# Substitutions in an antibody Fv against a Brassica zinc-binding domain protein

The target was a Brassica reverse transcriptase zinc-binding domain-containing protein, possibly just one domain of it.

Target sequence: MQTRDHLFLRCEYTQDVWNVVFSRCHPPLASFSDWSELLSWIRAAATPELKLLRKLTSQATIFHLWKQRNNLIHNHISLSPVSIFYCIDKELKNIISARKGRKYFRSLMSMWLK

Starting Fv: VH: EVQLVESGGGLVQPKGSLKLSCAASGFTFENASMNWVRQAPGKGLEWVARIESMFFDGVTYYADSVKDRFTISRDDSQSMLYLQMNNLKTEDTAMYYCVRRRFDYWGQGTSVTVSS VL: DIQMTQSPASLSASVGETVTITCRASGNVDNSLAWFQQKQGKSPQLLVYNANTLKDGVPSRFSGSGSGTQYSLKINSLQPEDFGSYYCQHFYKIPFTFGGGTKLEIK

This is the structural model for those sequences.
């Protein structure tokens, strides 16, 4: 019935996380139904810098949602969507800081922080 | 508008069984984790059981006081939450509430009395 | 399991007073804590979540604070509709336990 895409993109818990992330990188008009819609949103970015930011944030979000899914199932820890966002934010800041001399990375911190 | 309407409560003898239902509307039920919480007369709140959405593989959790006697289940196509209660005890007497997600919406409750 | 110790168990106050209810967790709950109000004969209602965030529609005279194992709900300028029972609950680790409750009565 539901695909894996649908579970990671449209579950009420996952939407709370995605909504905060999307607010940092020009949010889409609607929730995504599948991975191809997410990829289209990434590709539709007006600049290469925004496209890179959308890619990095999407990858980090998917990873941390997967990690929390395993954390609840196996360890019974129920982190809030806000707590997951803080993990994503920390990872993004670390990635951007470590690569600030690379192509398209120079402006990403200011874009992410606002 | 979110609505949660419990039903199926009543008077039952010890060691009996009862199945509670909760009809949900006003949100995409299949995407939400759901809980049962109970309140004995004149007492505080006790979390009873939780069932996750399929994002978390629909895993279920129970308070120690009800493990192996109660079963939480859901029917996403009908937007229904259930609590099957077996081997009931007098200490199970309570108002039972259907509760959404991280406890943001509560139903009106259905009353269960376990008495000889 | 994380246990929530709520105090006081009961409290009498007059309209216009400010009251504080406290909740202590037996282990860190990392601000995954909520406060609920239950008026007599009604279902509980969420007031505060994530320790200090008011649910939409809750009057600003309610506020939550705390971190780690110590949390408080403050009600400024009590109104007649604020009397009832109050509960804290954590959502950090299963099982999700409630405090014992505080009955707030009109003096």
């Amino acid at each position: 019935m539901q695909t894996r895409d649908h579970l990671f993109l449209r579950c009420e818990y996952t939407q709370d996380v995605w909504n905060v992330v999307f607010s940092r990188c020009h949010p889409p008009l609607a929730s995504f139904s599948d991975w191809s819609e997410l990829l289209s949103w990434i590709r539709a970015a007006a600049t290469p810098e925004l496209k890179l930011l959308r890619k990095l944030t999407s990858q980090a979000t998917i990873f941390h949602l997967w990690k929390q899914r395993n954390n609840l199932i196996h360890n019974h820890i129920s982190l809030s969507p806000v707590s997951i966002f803080y993990c994503i934010d920390k990872e993004l800041k670390n990635i951007i800081s470590a690569r600030k001399g690379r192509k398209y990375f120079r402006s990403l911190m200011s874009m992410w922080l606002k | 508008e979110v609505q949660l309407v419990e039903s199926g409560g009543g008077l039952v003898q010890p060691k009996g069984s009862l199945k509670l239902s909760c009809a949900a509307s006003g949100f995409t039920f299949e995407n939400a984790s759901m809980n049962w919480v109970r309140q004995a007369p004149g007492k505080g709140l006790e979390w009873v059981a939780r069932i996750e959405s399929m994002f978390f593989d629909g895993v279920t959790y129970y308070a120690d006081s009800v493990k192996d006697r109660f079963t939480i289940s859901r029917d996403d196509s009908q937007s229904m939450l259930y609590l099957q209660m077996n081997n009931l005890k007098t200490e199970d007497t309570a108002m039972y509430y259907c509760v959404r997600r991280r406890f943001d919406y509560w139903g009106q409750g259905t009353s269960v009395t376990v008495s000889s | 399991d994380i246990q929530m110790t709520q105090s006081p168990a009961s409290l009498s106050a007059s309209v216009g007073e400010t009251v504080t209810i406290t909740c202590r967790a037996s282990g860190n709950v990392d601000n995954s804590l909520a406060w609920f109000q239950q008026k007599q004969g009604k279902s509980p209602q969420l007031l505060v979540y994530n320790a200090n965030t008011l649910k939409d529609g809750v009057p600003s005279r309610f506020s939550g604070s705390g971190s780690g194992t110590q949390y408080s709900l403050k009600i400024n300028s009590l109104q007649p509709e604020d009397f009832g029972s109050y509960y804290c609950q954590h959502f950090y680790k299963i099982p999700f336990t409630f405090g014992g409750g505080t009955k707030l009565e009109i003096k």

The site combined a largely helical stretch from R4 to D16, a helical face bearing L65, R69, L72 and I73, and the H76–S80 loop leading into another helix. Target residues appear without a prefix, while H: and L: mark the binder's heavy and light chains, each numbered sequentially. All structures and outcomes here were computed, and none was checked by experiment. Each design was built on and compared with the best so far, the incumbent.

## H:M54→E, L:S32→E and L:F91→R

Introduced into the starting Fv, H:M54→E, L:S32→E and L:F91→R improved the predicted affinity. L:S32 had made no steady contact, whereas the longer glutamate lay against L79 and S80 and hydrogen-bonded to S80 and S83, whose hydroxyls suit a carboxylate. H:E54 still packed against L7, and L:R91, like the phenylalanine, only grazed S78. L:E32 seemed the likeliest contributor, but it was not isolated. This design became the incumbent.

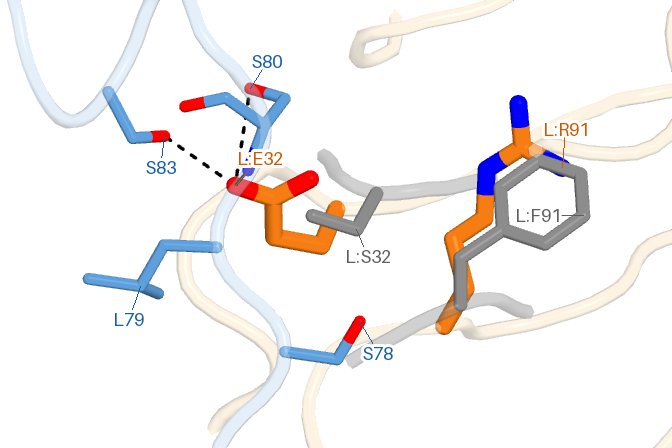
L:S32→E and L:F91→R near S78, L79, S80 and S83, with old side chains gray, new ones orange and target residues blue. Only one of the repeated predictions is pictured each time, with dashes for its possible hydrogen bonds; some don't hold up in repeat predictions, and the text doesn't count them.

## H:S53→P

H:S53→P was evaluated for its effect on binding, and the prediction was favorable. Both residues merely brushed C11, so contacts did not explain the gain. Proline restricts the backbone and may have steadied CDR-H2 in its bound shape. It was carried forward.

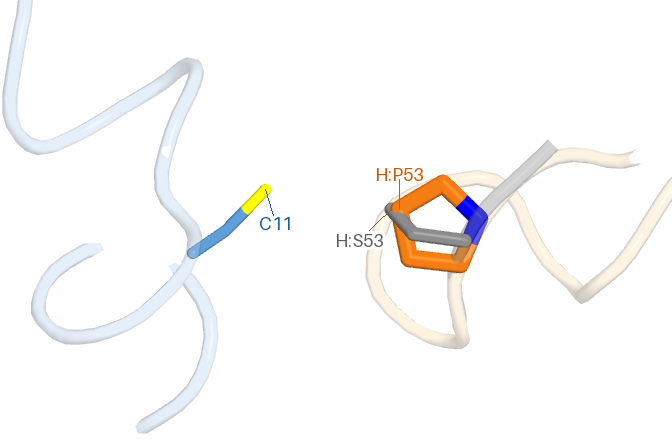
H:S53→P beside C11.

## H:E54→S and L:Y92→M

For H:E54→S with L:Y92→M, predicted binding was down. Serine still touched L7. In CDR-L3, methionine kept the backbone hydrogen bond to S78 and the packing against L79, but lost I77. A broad ring may cover these aliphatic side chains better, although removing the charge at H:54 could also have mattered. The incumbent stayed.

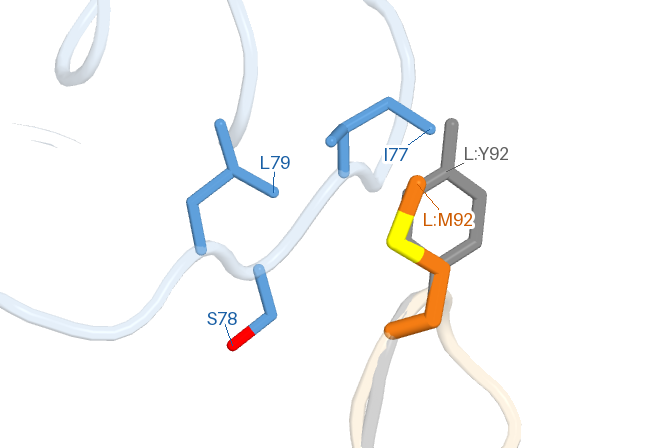
L:Y92→M beside I77, S78 and L79.

## H:N31→Y, L:E32→M and L:I94→F

Judged against the incumbent, the H:N31→Y, L:E32→M and L:I94→F design had a looser modelled hold. H:Y31 added packing against R10 and E12, and L:F94 against L72 and H76. L:M32, however, lay along the loop without glutamate's hydrogen bonds to S80 and S83, while H:R102 left S78 and S80 for a salt bridge with D16. The extra packing apparently did not repay the polar losses, and the design was dropped.

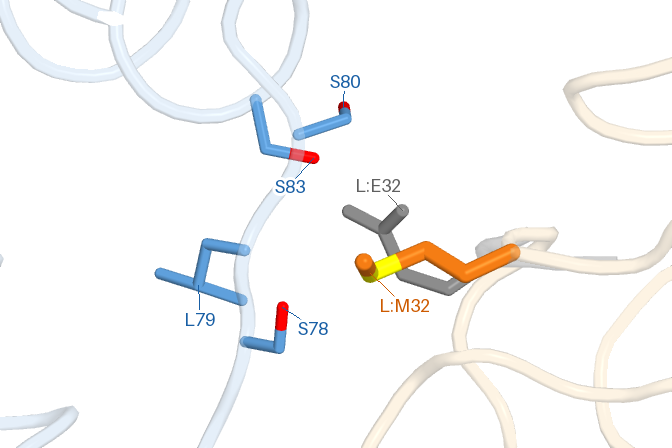
L:E32→M beside S78, L79, S80 and S83.

## H:F56→I

On its own, H:F56→I severely compromised the predicted affinity. The CDR-H2 phenylalanine had rested against Y13, R69 and L72, bridging two helices. With isoleucine, no reliable bound arrangement emerged. Hydrophobicity alone was apparently insufficient without the ring's reach and flat face, so phenylalanine stayed.

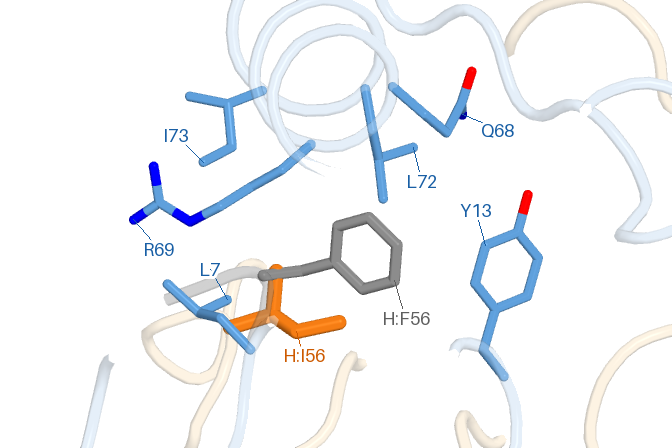
H:F56→I among L7, Y13, Q68, R69, L72 and I73.

## H:F56→I, H:D57→Q and L:N50→V

When H:F56→I was evaluated with H:D57→Q and L:N50→V, the prediction was strongly unfavorable. Isoleucine touched I73 instead of the ring's former partners. Neutral H:Q57 gave up the R69 salt bridge, and L:V50 kept V82 but lost the hydrogen bond to S80. Neighboring contacts with L7, F8 and E12 also went. The design was rejected, and H:F56→I, already damaging alone, could have accounted for the result.

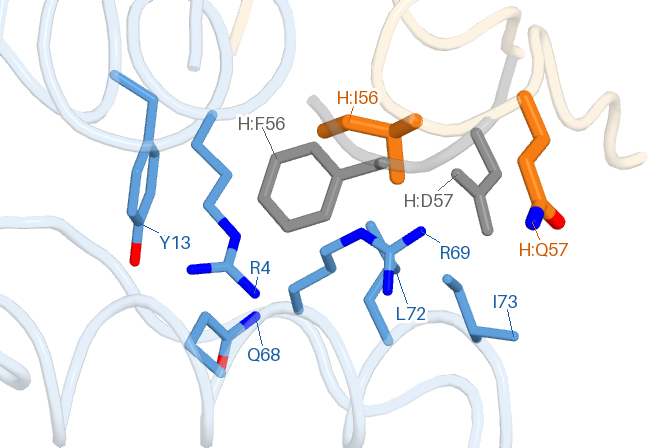
H:F56→I and H:D57→Q near Y13, R69, L72 and I73.

## H:F56→D

With H:F56→D, computed binding was sharply down. Aspartate formed a salt bridge with R69 but abandoned the packing against Y13 and L72. H:N31 also lost its hydrogen bonds to R10 and E12, and H:E54 left L7. Pairing a charge evidently could not replace covering this surface, and the incumbent remained.

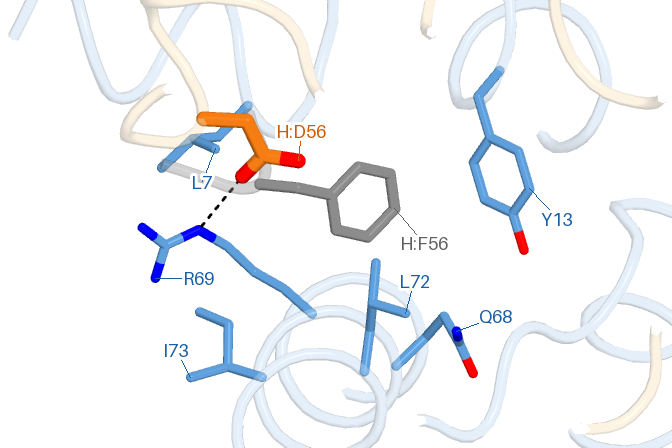
H:F56→D near Y13, R69 and L72.

## H:F56→L, H:D57→R and H:R101→Y

Compared with the incumbent, H:F56→L, H:D57→R and H:R101→Y gave a far looser predicted hold. The model could not place this Fv with confidence, so its new contacts were unknown. The substitutions removed the bridging ring, the acid paired with R69, and a CDR-H3 arginine paired with E12 and D16. Their costs could not be separated, and none was kept.

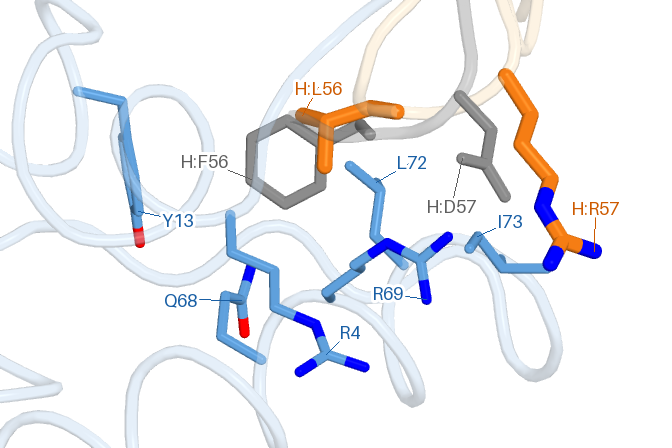
H:F56→L and H:D57→R near Y13, R69, L72 and I73.

## H:D104→N and L:I94→M

Introduced together, H:D104→N and L:I94→M improved the expected affinity. Flexible methionine preserved the backbone hydrogen bond to H76 and added packing against that residue. Position H:104 had no steady contact before or after, yet CDR-H3 shifted: H:R100 gained a salt bridge with E12, H:R101 moved its packing from E12 to Y13, and H:R102 gave up its S78 hydrogen bonds and packed against E12. Removing a nearby negative charge may have freed the arginines to engage the target, though neither substitution was tested alone. This became the incumbent.

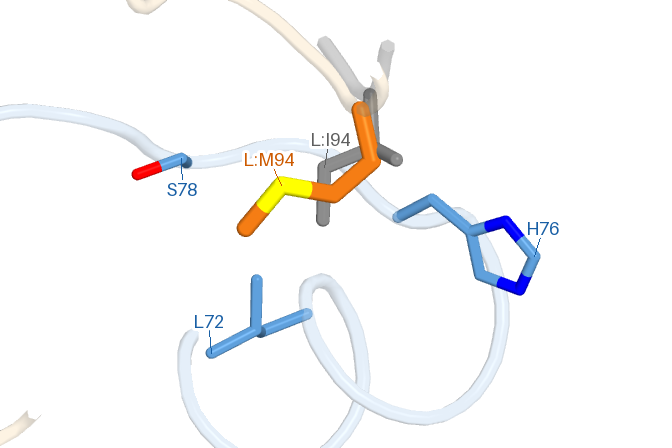
L:I94→M near L72, H76 and S78.

## H:F56→M, H:D57→N and H:V59→I

The prediction for H:F56→M, H:D57→N and H:V59→I was strongly unfavorable. No trustworthy complex emerged to show what replaced the ring's packing, the R69 salt bridge or valine's contact with I73. The result was consistent with a need for the ring at H:56, without isolating it. The design was discarded.

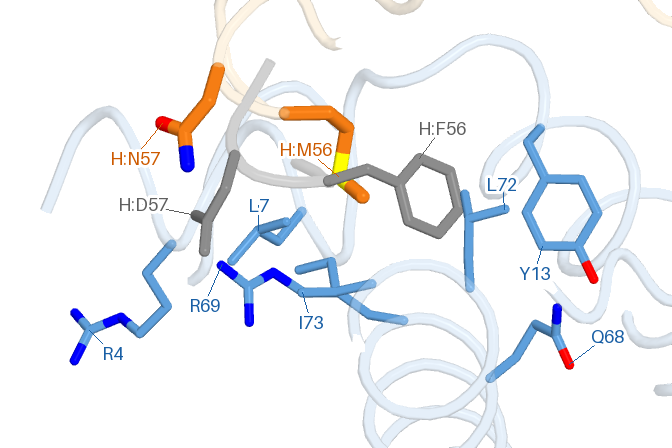
H:F56→M and H:D57→N near Y13, R69, L72 and I73.

## H:E52→L, H:F56→S and H:R102→L

For H:E52→L, H:F56→S and H:R102→L, predicted binding was steeply down. H:E52 had packed against L72, and H:R102 had paired with E12 and D16. The new contacts could not be modelled reliably, but serine has little surface to replace a ring, and leucine cannot form salt bridges. The incumbent was retained.

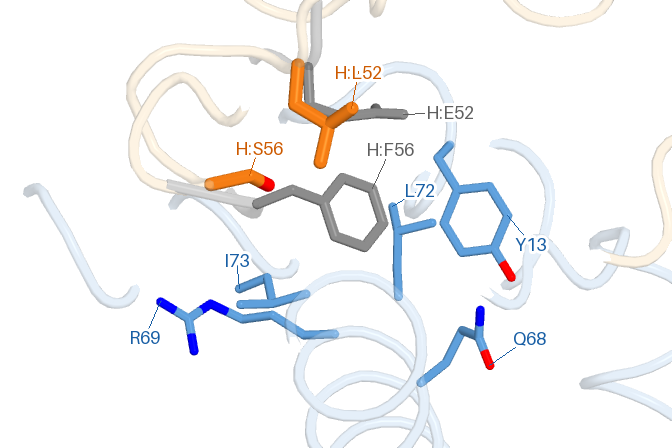
H:F56→S and H:E52→L, laid onto the earlier design's pose, near Y13, R69, L72 and I73.

## H:R101→H, L:Y92→R and L:F96→L

Against the incumbent, the H:R101→H, L:Y92→R and L:F96→L design had a looser computed grip. Histidine, usually uncharged, packed against E12 and Y13 and hydrogen-bonded to D16, but made neither of arginine's salt bridges. L:R92 traded its contacts along I77–L79 for a hydrogen bond to S83, and the smaller L:L96 lost S78. The H:D57 salt bridge and the H:Y61 hydrogen bond to L72 also disappeared. With losses so widespread, no single cause stood out, and the design was set aside.

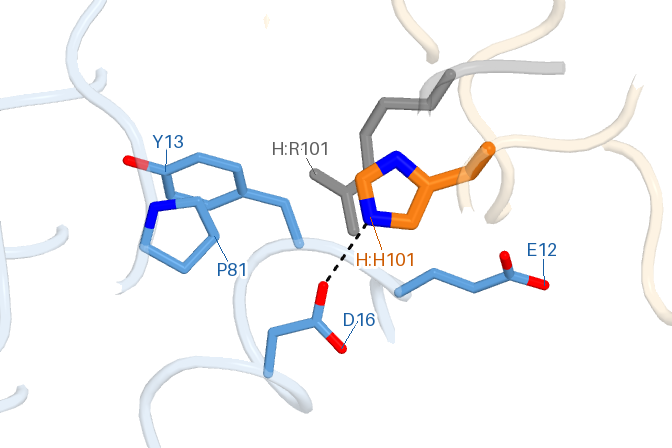
H:R101→H near E12, Y13, D16 and P81.

## H:N31→D, H:R101→Y and L:M94→I

In combination, H:N31→D, H:R101→Y and L:M94→I greatly compromised the predicted affinity. In CDR-H1, H:D31 exchanged a hydrogen bond to the R10 backbone for a salt bridge with R10. Tyrosine, like histidine earlier, hydrogen-bonded to D16 but lacked the salt bridges. L:I94 lost steady contact with H76, and H:E52 and H:Y61 lost interactions with L72. The new charge pairing seemingly could not offset these losses, and nothing was carried forward.

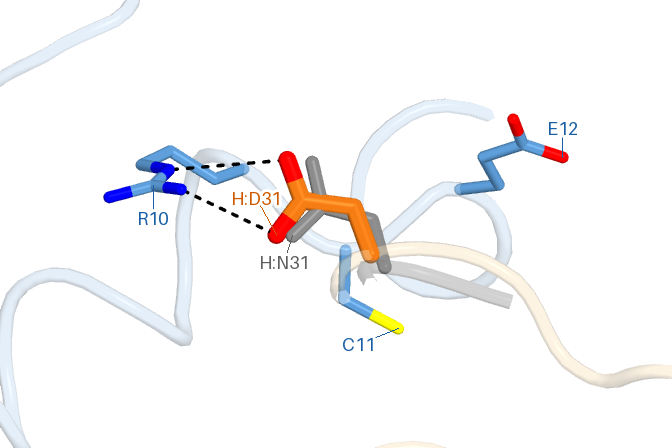
H:N31→D beside R10, C11 and E12.

## H:N31→D, H:D57→R and L:F96→L

H:N31→D was next evaluated with H:D57→R and L:F96→L, and the prediction was unfavorable. H:D31 lacked asparagine's side-chain donor for the R10 backbone and this time formed no salt bridge. H:R57 still touched I73 but put a positive charge beside R69, while L:L96 again lost S78. Each change plausibly cost something, and the incumbent stood.

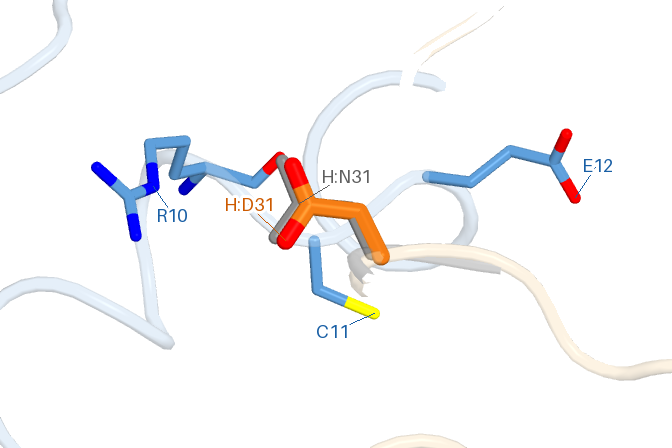
H:N31→D near R10, C11 and E12.

## H:F56→R and L:F96→I

With H:F56→R and L:F96→I, modelled binding was markedly down. The rings that had met Y13, R69, L72 and S78 were gone, and the bound position was too uncertain to read. Arginine might have been repelled by R69, but neutral and acidic replacements had also fared poorly, suggesting that losing the H:56 ring mattered more. Neither substitution was kept.

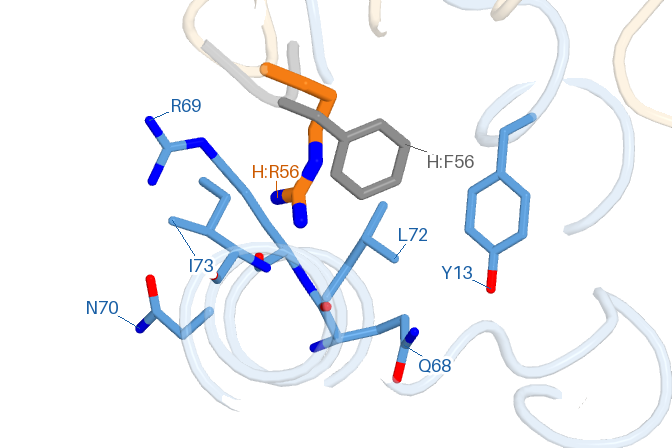
H:F56→R, laid onto the earlier design's pose, near Y13, R69, L72 and I73.

## H:D57→Y

Judged against the incumbent, the predicted hold of H:D57→Y was neither firmer nor looser. Tyrosine replaced the salt bridge with a hydrogen bond and packing against R69, and still touched I73. These contacts apparently compensated, so a negative charge was not essential here. The incumbent kept its place.

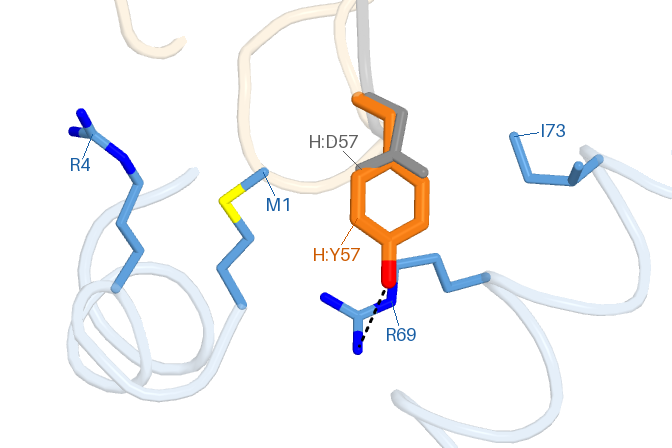
H:D57→Y near M1, R4, R69 and I73.

## The resulting Fv

The best design carried H:S53→P, H:M54→E, H:D104→N, L:S32→E, L:F91→R and L:I94→M. It was predicted to bind far better than the starting Fv, through a confidently modelled interface in which H:E54 also formed a salt bridge with R4.

Final Fv: VH: EVQLVESGGGLVQPKGSLKLSCAASGFTFENASMNWVRQAPGKGLEWVARIEPEFFDGVTYYADSVKDRFTISRDDSQSMLYLQMNNLKTEDTAMYYCVRRRFNYWGQGTSVTVSS VL: DIQMTQSPASLSASVGETVTITCRASGNVDNELAWFQQKQGKSPQLLVYNANTLKDGVPSRFSGSGSGTQYSLKINSLQPEDFGSYYCQHRYKMPFTFGGGTKLEIK

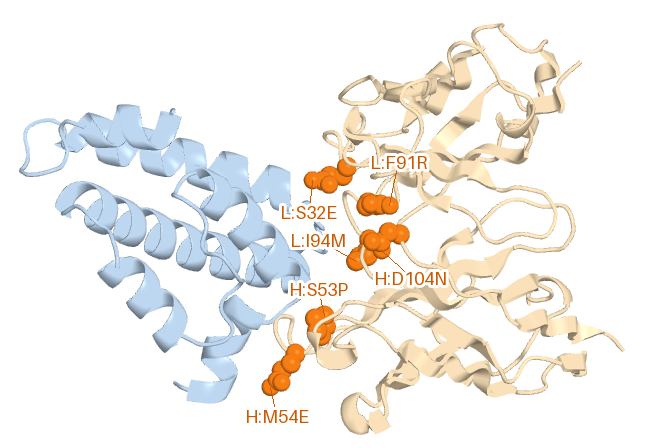
The whole final complex, with the target pale blue, the binder pale orange and side chains that differ from the start as orange spheres.

## What this target wants from a binder

The predictions favored an aromatic core in CDR-H2. H:F56 spanned Y13, R69 and L72, and every design replacing it fared far worse, although no other aromatic was tried. H:F55, never varied, packed among L7, F8, C11, T14, L65 and R69. Beside them, proline was preferred to serine at H:53, and either aspartate or tyrosine at H:57 could engage R69.

Around that core, the models favored matched polar groups: arginines at H:100–102 facing E12 and D16, glutamate at H:54 near R4, asparagine at H:31 for the R10 backbone, and glutamate at L:32 for S80 and S83. Along the H76–S80 loop, they favored backbone hydrogen bonds supported by packing from L:Y92, L:M94 and L:F96. These preferences were less certain, since they rested on contacts and combined substitutions.

The predictions argued most clearly against a non-aromatic residue at H:56. More tentatively, they disfavored a positive charge beside R69, loss of charge at H:101, a smaller side chain at L:96, and trading the L:32 hydrogen bonds for hydrophobic packing.